# Side-chain swaps in an antibody Fv against a DUF6898 protein

The target was a DUF6898 domain-containing protein from Rhodospirillales.

Target sequence: MRHQGYILEFHQVGSYVKVSAFDPVTLTEVSTMGPANLSQAELGRLAIRKLEFVLARQNADSAGGTPGERK

Starting Fv, numbered sequentially along each chain: VH: EVQLVQSGAEVKKPGESLKISCKGSGYSSTNSANGWVRQMPGKGLEWMGDIISDFGYITYSEKFKVQVTISADKSISTAYLQWSSLKASDTAMYYCARADFYSPDDNSAQFAYWGQGTLVTVSS VL: DIVMTQTPLSLSVTPGQPASISCRSSQSLQDSNGNIYLHWYLQKPGQSPQLLIYKASNRASGVPDRFSGSGSGTDFTLKISRVEAEDVGVYYCSQSHLLPITFGQGTKVEIK

In silico complex, binder last:
Amino acid sequence: MRHQGYILEFHQVGSYVKVSAFDPVTLTEVSTMGPANLSQAELGRLAIRKLEFVLARQNADSAGGTPGERK
Amino acid sequence: EVQLVQSGAEVKKPGESLKISCKGSGYSSTNSANGWVRQMPGKGLEWMGDIISDFGYITYSEKFKVQVTISADKSISTAYLQWSSLKASDTAMYYCARADFYSPDDNSAQFAYWGQGTLVTVSS
Amino acid sequence: DIVMTQTPLSLSVTPGQPASISCRSSQSLQDSNGNIYLHWYLQKPGQSPQLLIYKASNRASGVPDRFSGSGSGTDFTLKISRVEAEDVGVYYCSQSHLLPITFGQGTKVEIK
């Protein structure tokens, strides 16, 4: 599933859902968990928020990179 | 090699605040649930809530939602349980427990790892 | 909430004899793929709970093979083929199918 140029995957684990977000530009993938009673939109936002946090750190750690680059 | 080490026993009076801790080691901080379980004296186990993954989504049992606050400091791999105003009925053993979600094939949310417990006694 | 009901609540067993504990849930603990979100824990006297069986029938690491779990849907059983002195404690079933996570009342196993 694509969202804001990211690819999302959802895997239910009983009471919880593992949500993965992948950025095809940087090849960065993160995952997080949320409760299964959240909507896919809410679960997707959790994963995207984590992905963007990670991407911002990558940019800050690469000399002179701009945190939170144009997404 | 996963270890959960909890803060020590507490003796408190009604109305006082308290924050207890659970420090983890020996695992990745991703794709996990770090839960709190209450055991009142002579009683069974009650799930209070958990904090999910290193990005910190918090779920509560409705019973405990307004009574406690769950939090974490991921920089030191530590989860917290806190009360703003303790009651005598808060006297119990409090366990932290952890479920890891290793792969899609073995995902079941069982609590495979438990801390040693923190005894909280609230009395006049 | 999914209610978990254990029977019996107390069990006194002669060493070397079998023991059986029943756990019933108010709703099915299986998902559409057949995964079962029923787990068993043992709390030995003075200790933290420890995972014994996960997903109804899988023994956790280090758990002796005298422990076995079975069941599906809403009816589950933990069996101890030959009870030993180290098996005393309180056994809890628990479900992780739906939030909130819930436990059975516990079954106290004693040696007599």

All structures and binding effects here, however plausible, were computed rather than measured.

## 1. Heavy A109→I

In simulations of the complex, the heavy A109→I mutant was predicted to bind less favorably than the starting design, which served as the baseline. Neither could be placed reliably on the target, so no contact explained the cost of a larger side chain at this CDR-H3 position.

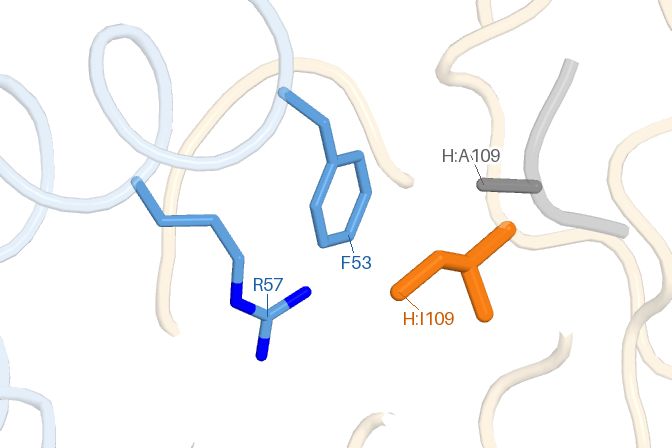
Heavy A109→I near target F53 and R57, with the old binder overlaid on the new pose, the old side chain gray, the new one orange and target residues blue. Each close-up shows one of several predicted models, with close polar atoms joined by dashes; a bond that most other predictions lack is treated as absent in the text.

## 2. Heavy D50→Y

For heavy D50→Y, the predicted binding verdict was unfavorable. A small acidic side chain in CDR-H2 became a bulky ring. Either size or charge may have mattered, but the binding geometry was uncertain before and after.

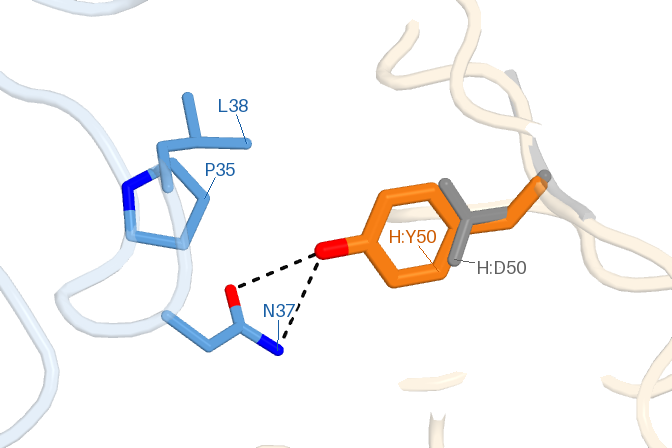
Heavy D50→Y near target P35, N37 and L38, with the old binder overlaid on the new pose.

## 3. Heavy I52→P

The heavy I52→P mutant was rated a roughly equivalent binder in the predictions. Proline restricts the backbone, but placing it in CDR-H2 left the binding mode unresolved. The baseline kept its isoleucine.

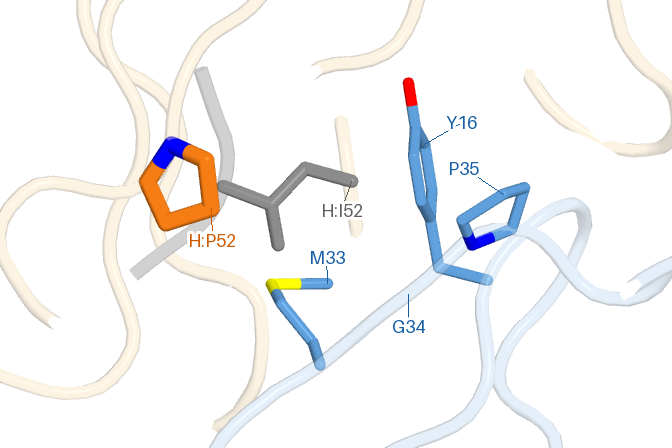
Heavy I52→P with target Y16, M33, G34 and P35.

## 4. Heavy S53→N

When heavy S53→N was introduced, the modelled complex was about as tight as before. One small polar CDR-H2 residue replaced another, with no dependable contacts to interpret, and the swap was not kept.

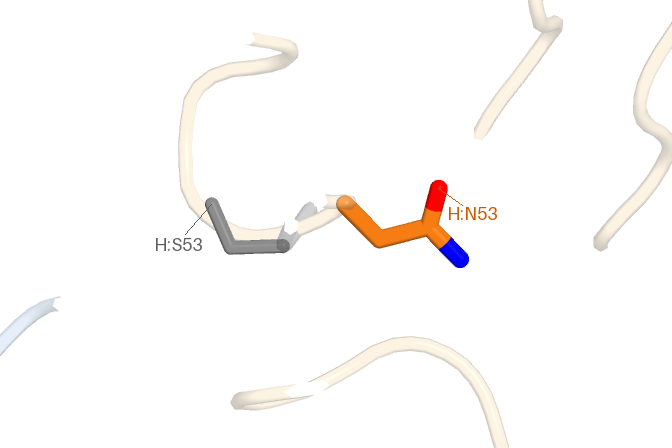
Heavy S53→N, with the old binder overlaid on the new pose and no target residue near enough to draw.

## 5. Heavy A99→I

Predicted binding after heavy A99→I was stronger, and this mutant became the baseline. The Fv now took up a well-defined position, with heavy I99 of CDR-H3 resting against Y16 on a target strand. Isoleucine offers an aromatic ring more nonpolar surface than alanine does, which plausibly helped settle the complex.

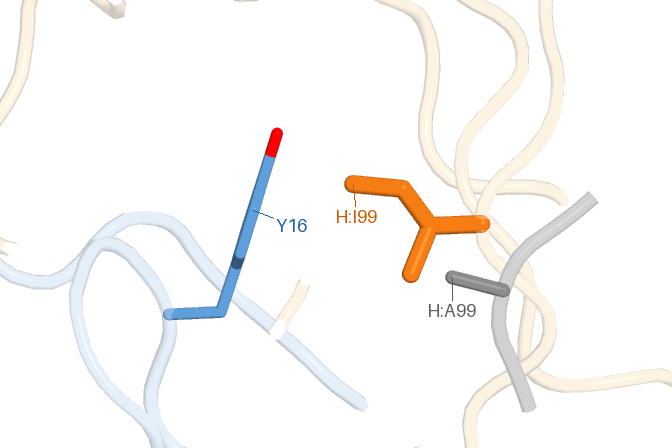
Heavy A99→I beside target Y16.

## 6. Heavy Y57→K

Applied to the new baseline, heavy Y57→K was predicted to be detrimental to binding. The CDR-H2 tyrosine had lain against target P35 and L38, whereas the lysine mutant had no reliable placement. A flexible, charged side chain was probably a poor partner for that nonpolar patch.

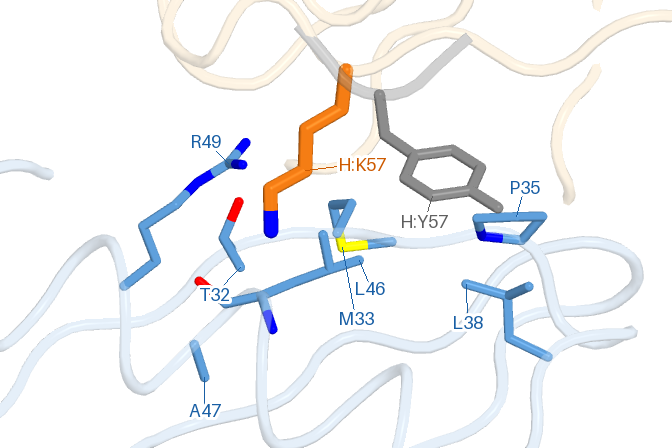
Heavy Y57→K overlaid on the earlier design's pose, near target residues including P35, L38 and L46.

## 7. Light Y37→R + light S96→R

In simulations, the light Y37→R + light S96→R mutant was predicted to bind less favorably than the baseline. Light Y37 in CDR-L1 had covered target V13 and G14 and hydrogen-bonded to the G14 backbone. Light S96 in CDR-L3 had used its own backbone to bond with target S15.

With both arginines present, the docking became uncertain. Long cationic side chains may have crowded this target loop, though neither swap could be blamed alone.

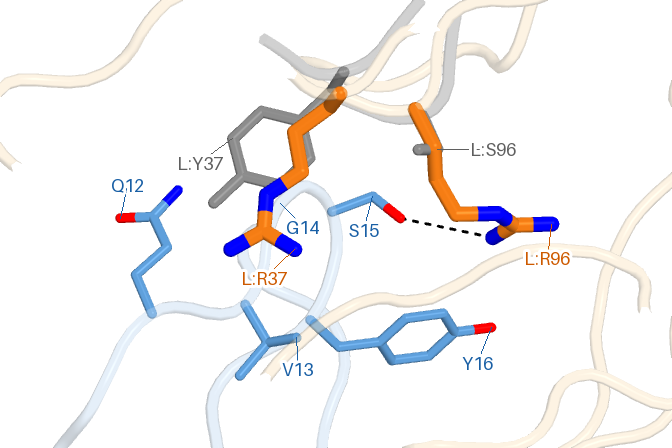
Light Y37→R + light S96→R beside target residues Q12 through Y16.

## 8. Heavy D54→E

For heavy D54→E, the computed binding verdict was unfavorable. The CDR-H2 aspartate had sat against K50 on a target helix and formed a salt bridge with it. Glutamate kept the charge, yet the complex lost its well-defined arrangement. This suggested that reach mattered here, down to one extra methylene.

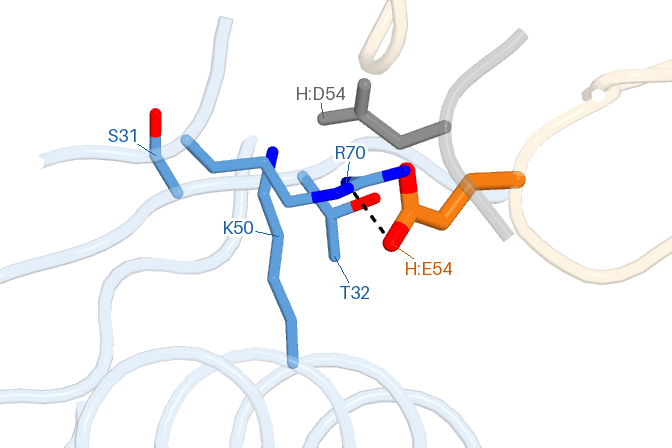
Heavy D54→E with target S31, T32, K50 and R70.

## 9. Heavy Y102→F

The heavy Y102→F mutant was predicted to be an essentially equivalent binder. Neither ring made lasting contact with the target from this CDR-H3 position, so the hydroxyl presumably had little to contribute. The tyrosine stayed.

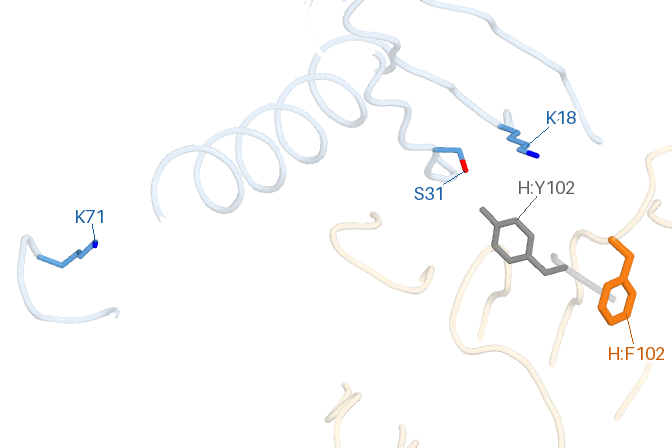
Heavy Y102→F with target K18, S31 and K71.

## 10. Heavy F55→N

When heavy F55→N was introduced, the complex was predicted to be far tighter, and the swap joined heavy I99 in the baseline. The CDR-H2 phenylalanine had leaned on target R49 and K50. Asparagine instead hydrogen-bonded to target T32 and the backbone of target M33, while touching target L46. Elsewhere, heavy Y102 gained contact with target K18, and heavy I52 lost contact with target G34.

An amide can both donate and accept hydrogen bonds. The large gain likely came from satisfying polar groups along the target strand, which a phenyl ring could not do.

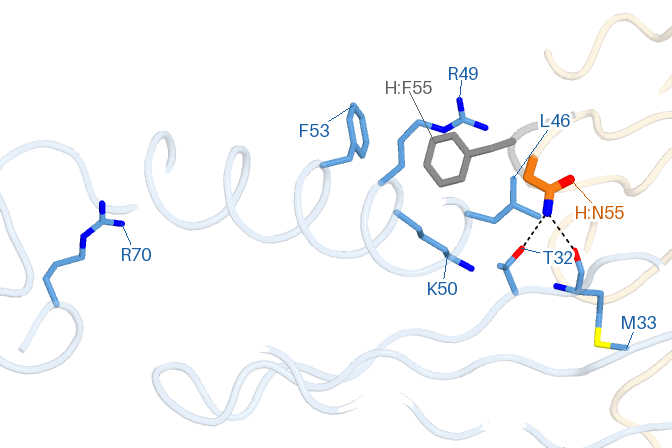
Heavy F55→N among target residues including T32, M33, L46, R49 and K50.

## 11. Heavy Y57→I + light Y37→L

Modelled binding after heavy Y57→I + light Y37→L was weaker. Heavy I57 still met target P35 but touched target L46 in place of L38. Light L37 stayed against target V13 and G14 but, lacking a hydroxyl, gave up the hydrogen bond to the G14 backbone.

Light L98 also lost its backbone bond to target S15, and light L99 its contact with target P35, although heavy I52 regained target G34. Nonpolar contact alone apparently could not replace both tyrosines, but the cost could not be divided between the swaps.

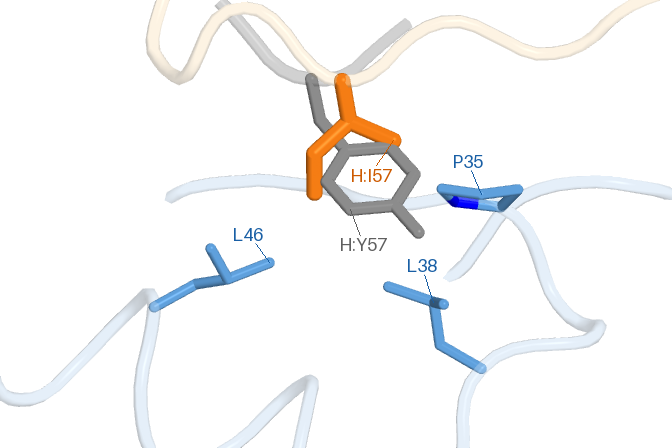
Heavy Y57→I with target P35, L38 and L46.

## 12. Light L99→I

Applied to the baseline, light L99→I was predicted to be about neutral for binding. Both isomers nestled against target S15 and P35, so this CDR-L3 site seemed tolerant of a shift in branching. Leucine was retained.

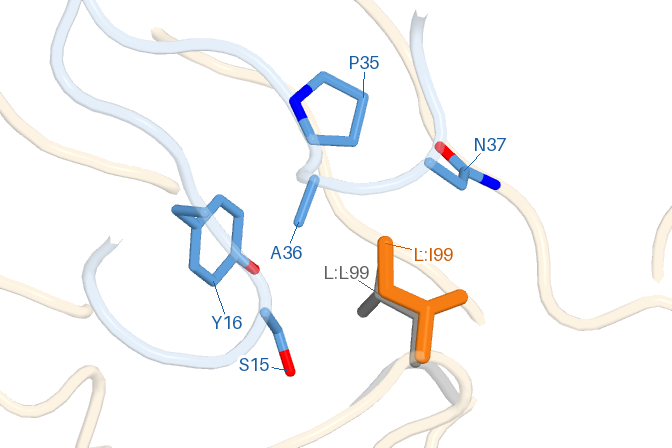
Light L99→I near target residues including S15, Y16 and P35.

## 13. Heavy A33→V + light L98→K

In simulations, the heavy A33→V + light L98→K mutant was predicted to bind more favorably than the baseline, and both swaps were carried forward. Heavy A33 in CDR-H1 had made no persistent contact, whereas valine reached target Y16. Light K98 in CDR-L3 kept the backbone hydrogen bond that leucine had made to target S15.

The surrounding contacts shifted too. Heavy N31, I52 and F101 picked up target M33, G34 and V13, respectively, while heavy I52, Y102 and N107 drew away from target Y16, K18 and V13. Better packing around target Y16 was a reasonable explanation, but neither swap was tested alone.

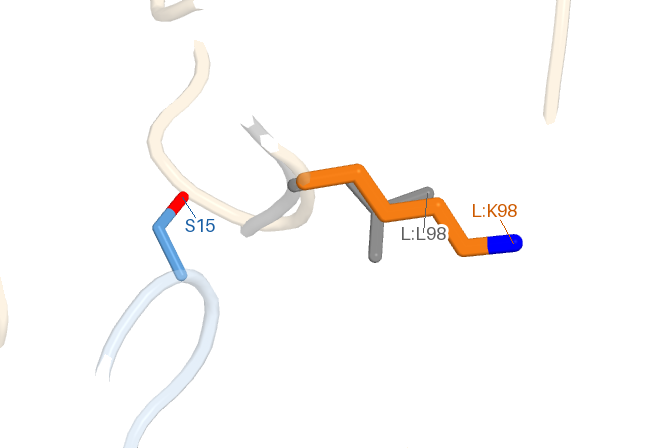
Light L98→K beside target S15.

## 14. Heavy I52→V + light S96→M

For heavy I52→V + light S96→M, the predicted binding verdict was neutral, and the baseline stood. The shorter heavy V52 held on to target M33 but no longer reached G34. Light M96 preserved the bonds to target S15, as might be expected of bonds made by the main chain.

Heavy N31 gained a hydrogen bond to target S31, and heavy N55 touched target L46, a contact that came and went among the models. Light I101 lost target Y16. These gains and losses may have cancelled out.

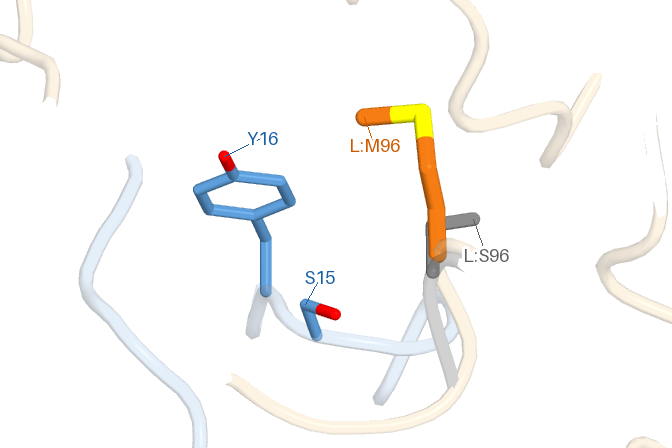
Light S96→M with target S15 and Y16.

## 15. Heavy Y57→F

The heavy Y57→F mutant was computed to be a comparable binder and was not adopted. Phenylalanine covered target P35, L38 and L46, just as tyrosine did in this baseline. Together with the lysine mutant and, less directly, the isoleucine double mutant, this suggested that the ring mattered more than its hydroxyl.

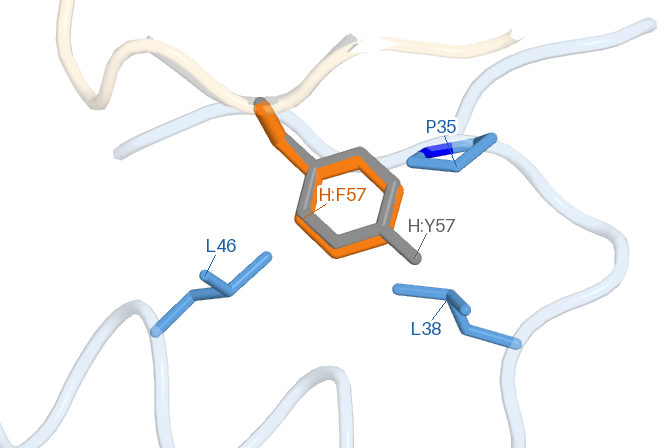
Heavy Y57→F with target P35, L38 and L46.

## 16. Light K98→N

When light K98→N was introduced, the predicted strength of the complex hardly changed, so lysine stayed. Leucine, lysine and asparagine all supported the same backbone hydrogen bond to target S15. A positive charge at this position therefore seemed unnecessary.

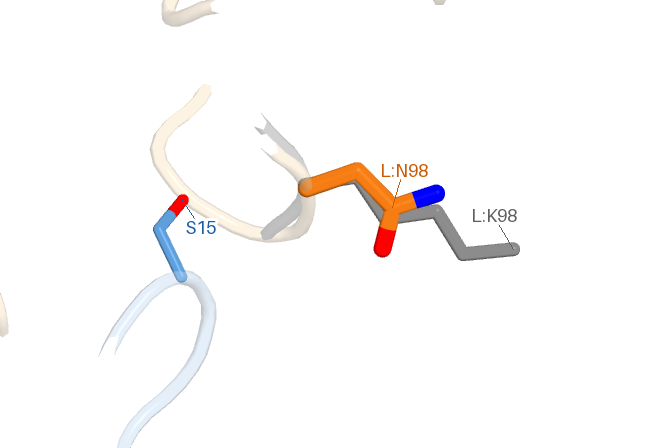
Light K98→N beside target S15.

## 17. Light Y37→H + light S96→F

Computed binding after light Y37→H + light S96→F was weaker. Light H37 still lay against target V13 and G14 but lost the hydrogen bond to the G14 backbone. Light F96 kept its main-chain bonds to target S15, and heavy N55 again touched target L46.

Histidine may have been too short to stand in for the tyrosine hydroxyl. Every mutant that replaced light Y37 fared worse, but each carried a second swap, and here the bulky phenylalanine could also have contributed.

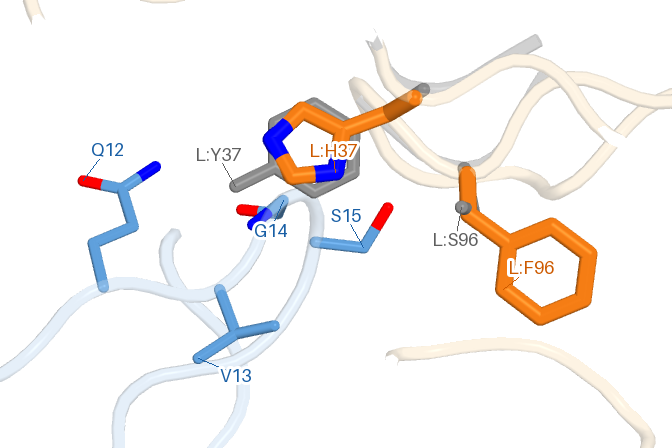
Light Y37→H + light S96→F with target Q12, V13, G14 and S15.

## What the predictions favored

The best design carried heavy A33→V + heavy F55→N + heavy A99→I + light L98→K. It was predicted to bind far better than the start, with a confidently modelled interface.

Final Fv: VH: EVQLVQSGAEVKKPGESLKISCKGSGYSSTNSVNGWVRQMPGKGLEWMGDIISDNGYITYSEKFKVQVTISADKSISTAYLQWSSLKASDTAMYYCARIDFYSPDDNSAQFAYWGQGTLVTVSS VL: DIVMTQTPLSLSVTPGQPASISCRSSQSLQDSNGNIYLHWYLQKPGQSPQLLIYKASNRASGVPDRFSGSGSGTDFTLKISRVEAEDVGVYYCSQSHKLPITFGQGTKVEIK

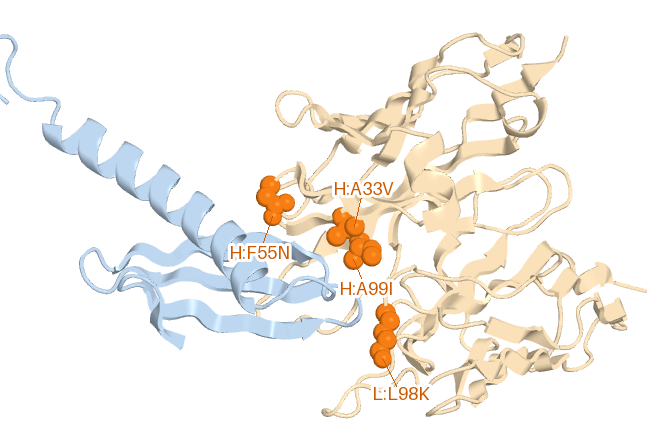
The whole final complex, with the target pale blue, the binder pale orange and side chains that differ from the start as orange spheres.

The predictions favored surrounding target Y16 with nonpolar side chains: branched ones at heavy V33, heavy I99 and light I101, and a ring at heavy F101. Heavy D50 added a hydrogen bond to the same tyrosine.

Along target T32 and M33 they favored short polar side chains, with heavy N55 bonding to the strand and heavy D54 engaging both target T32 and K50. Heavy N31 and I52 supplied packing on target M33. The patch formed by target P35, L38 and L46 was best served by an aromatic ring at heavy position 57, either tyrosine or phenylalanine.

At the target G14–S15 loop, they favored light Y37 with its hydrogen-bonding hydroxyl, along with backbone bonds from light positions 96 to 98, where some side-chain variation was tolerated. Leucine and isoleucine served about equally at light position 99.

The changes to avoid, as modelled, were phenylalanine at heavy 55, a longer acid at heavy 54, lysine at heavy 57 and, on evidence from double mutants only, replacement of light Y37. Tyrosine at heavy 50 and isoleucine at heavy 109 were also disfavored in the starting design, without a structural explanation.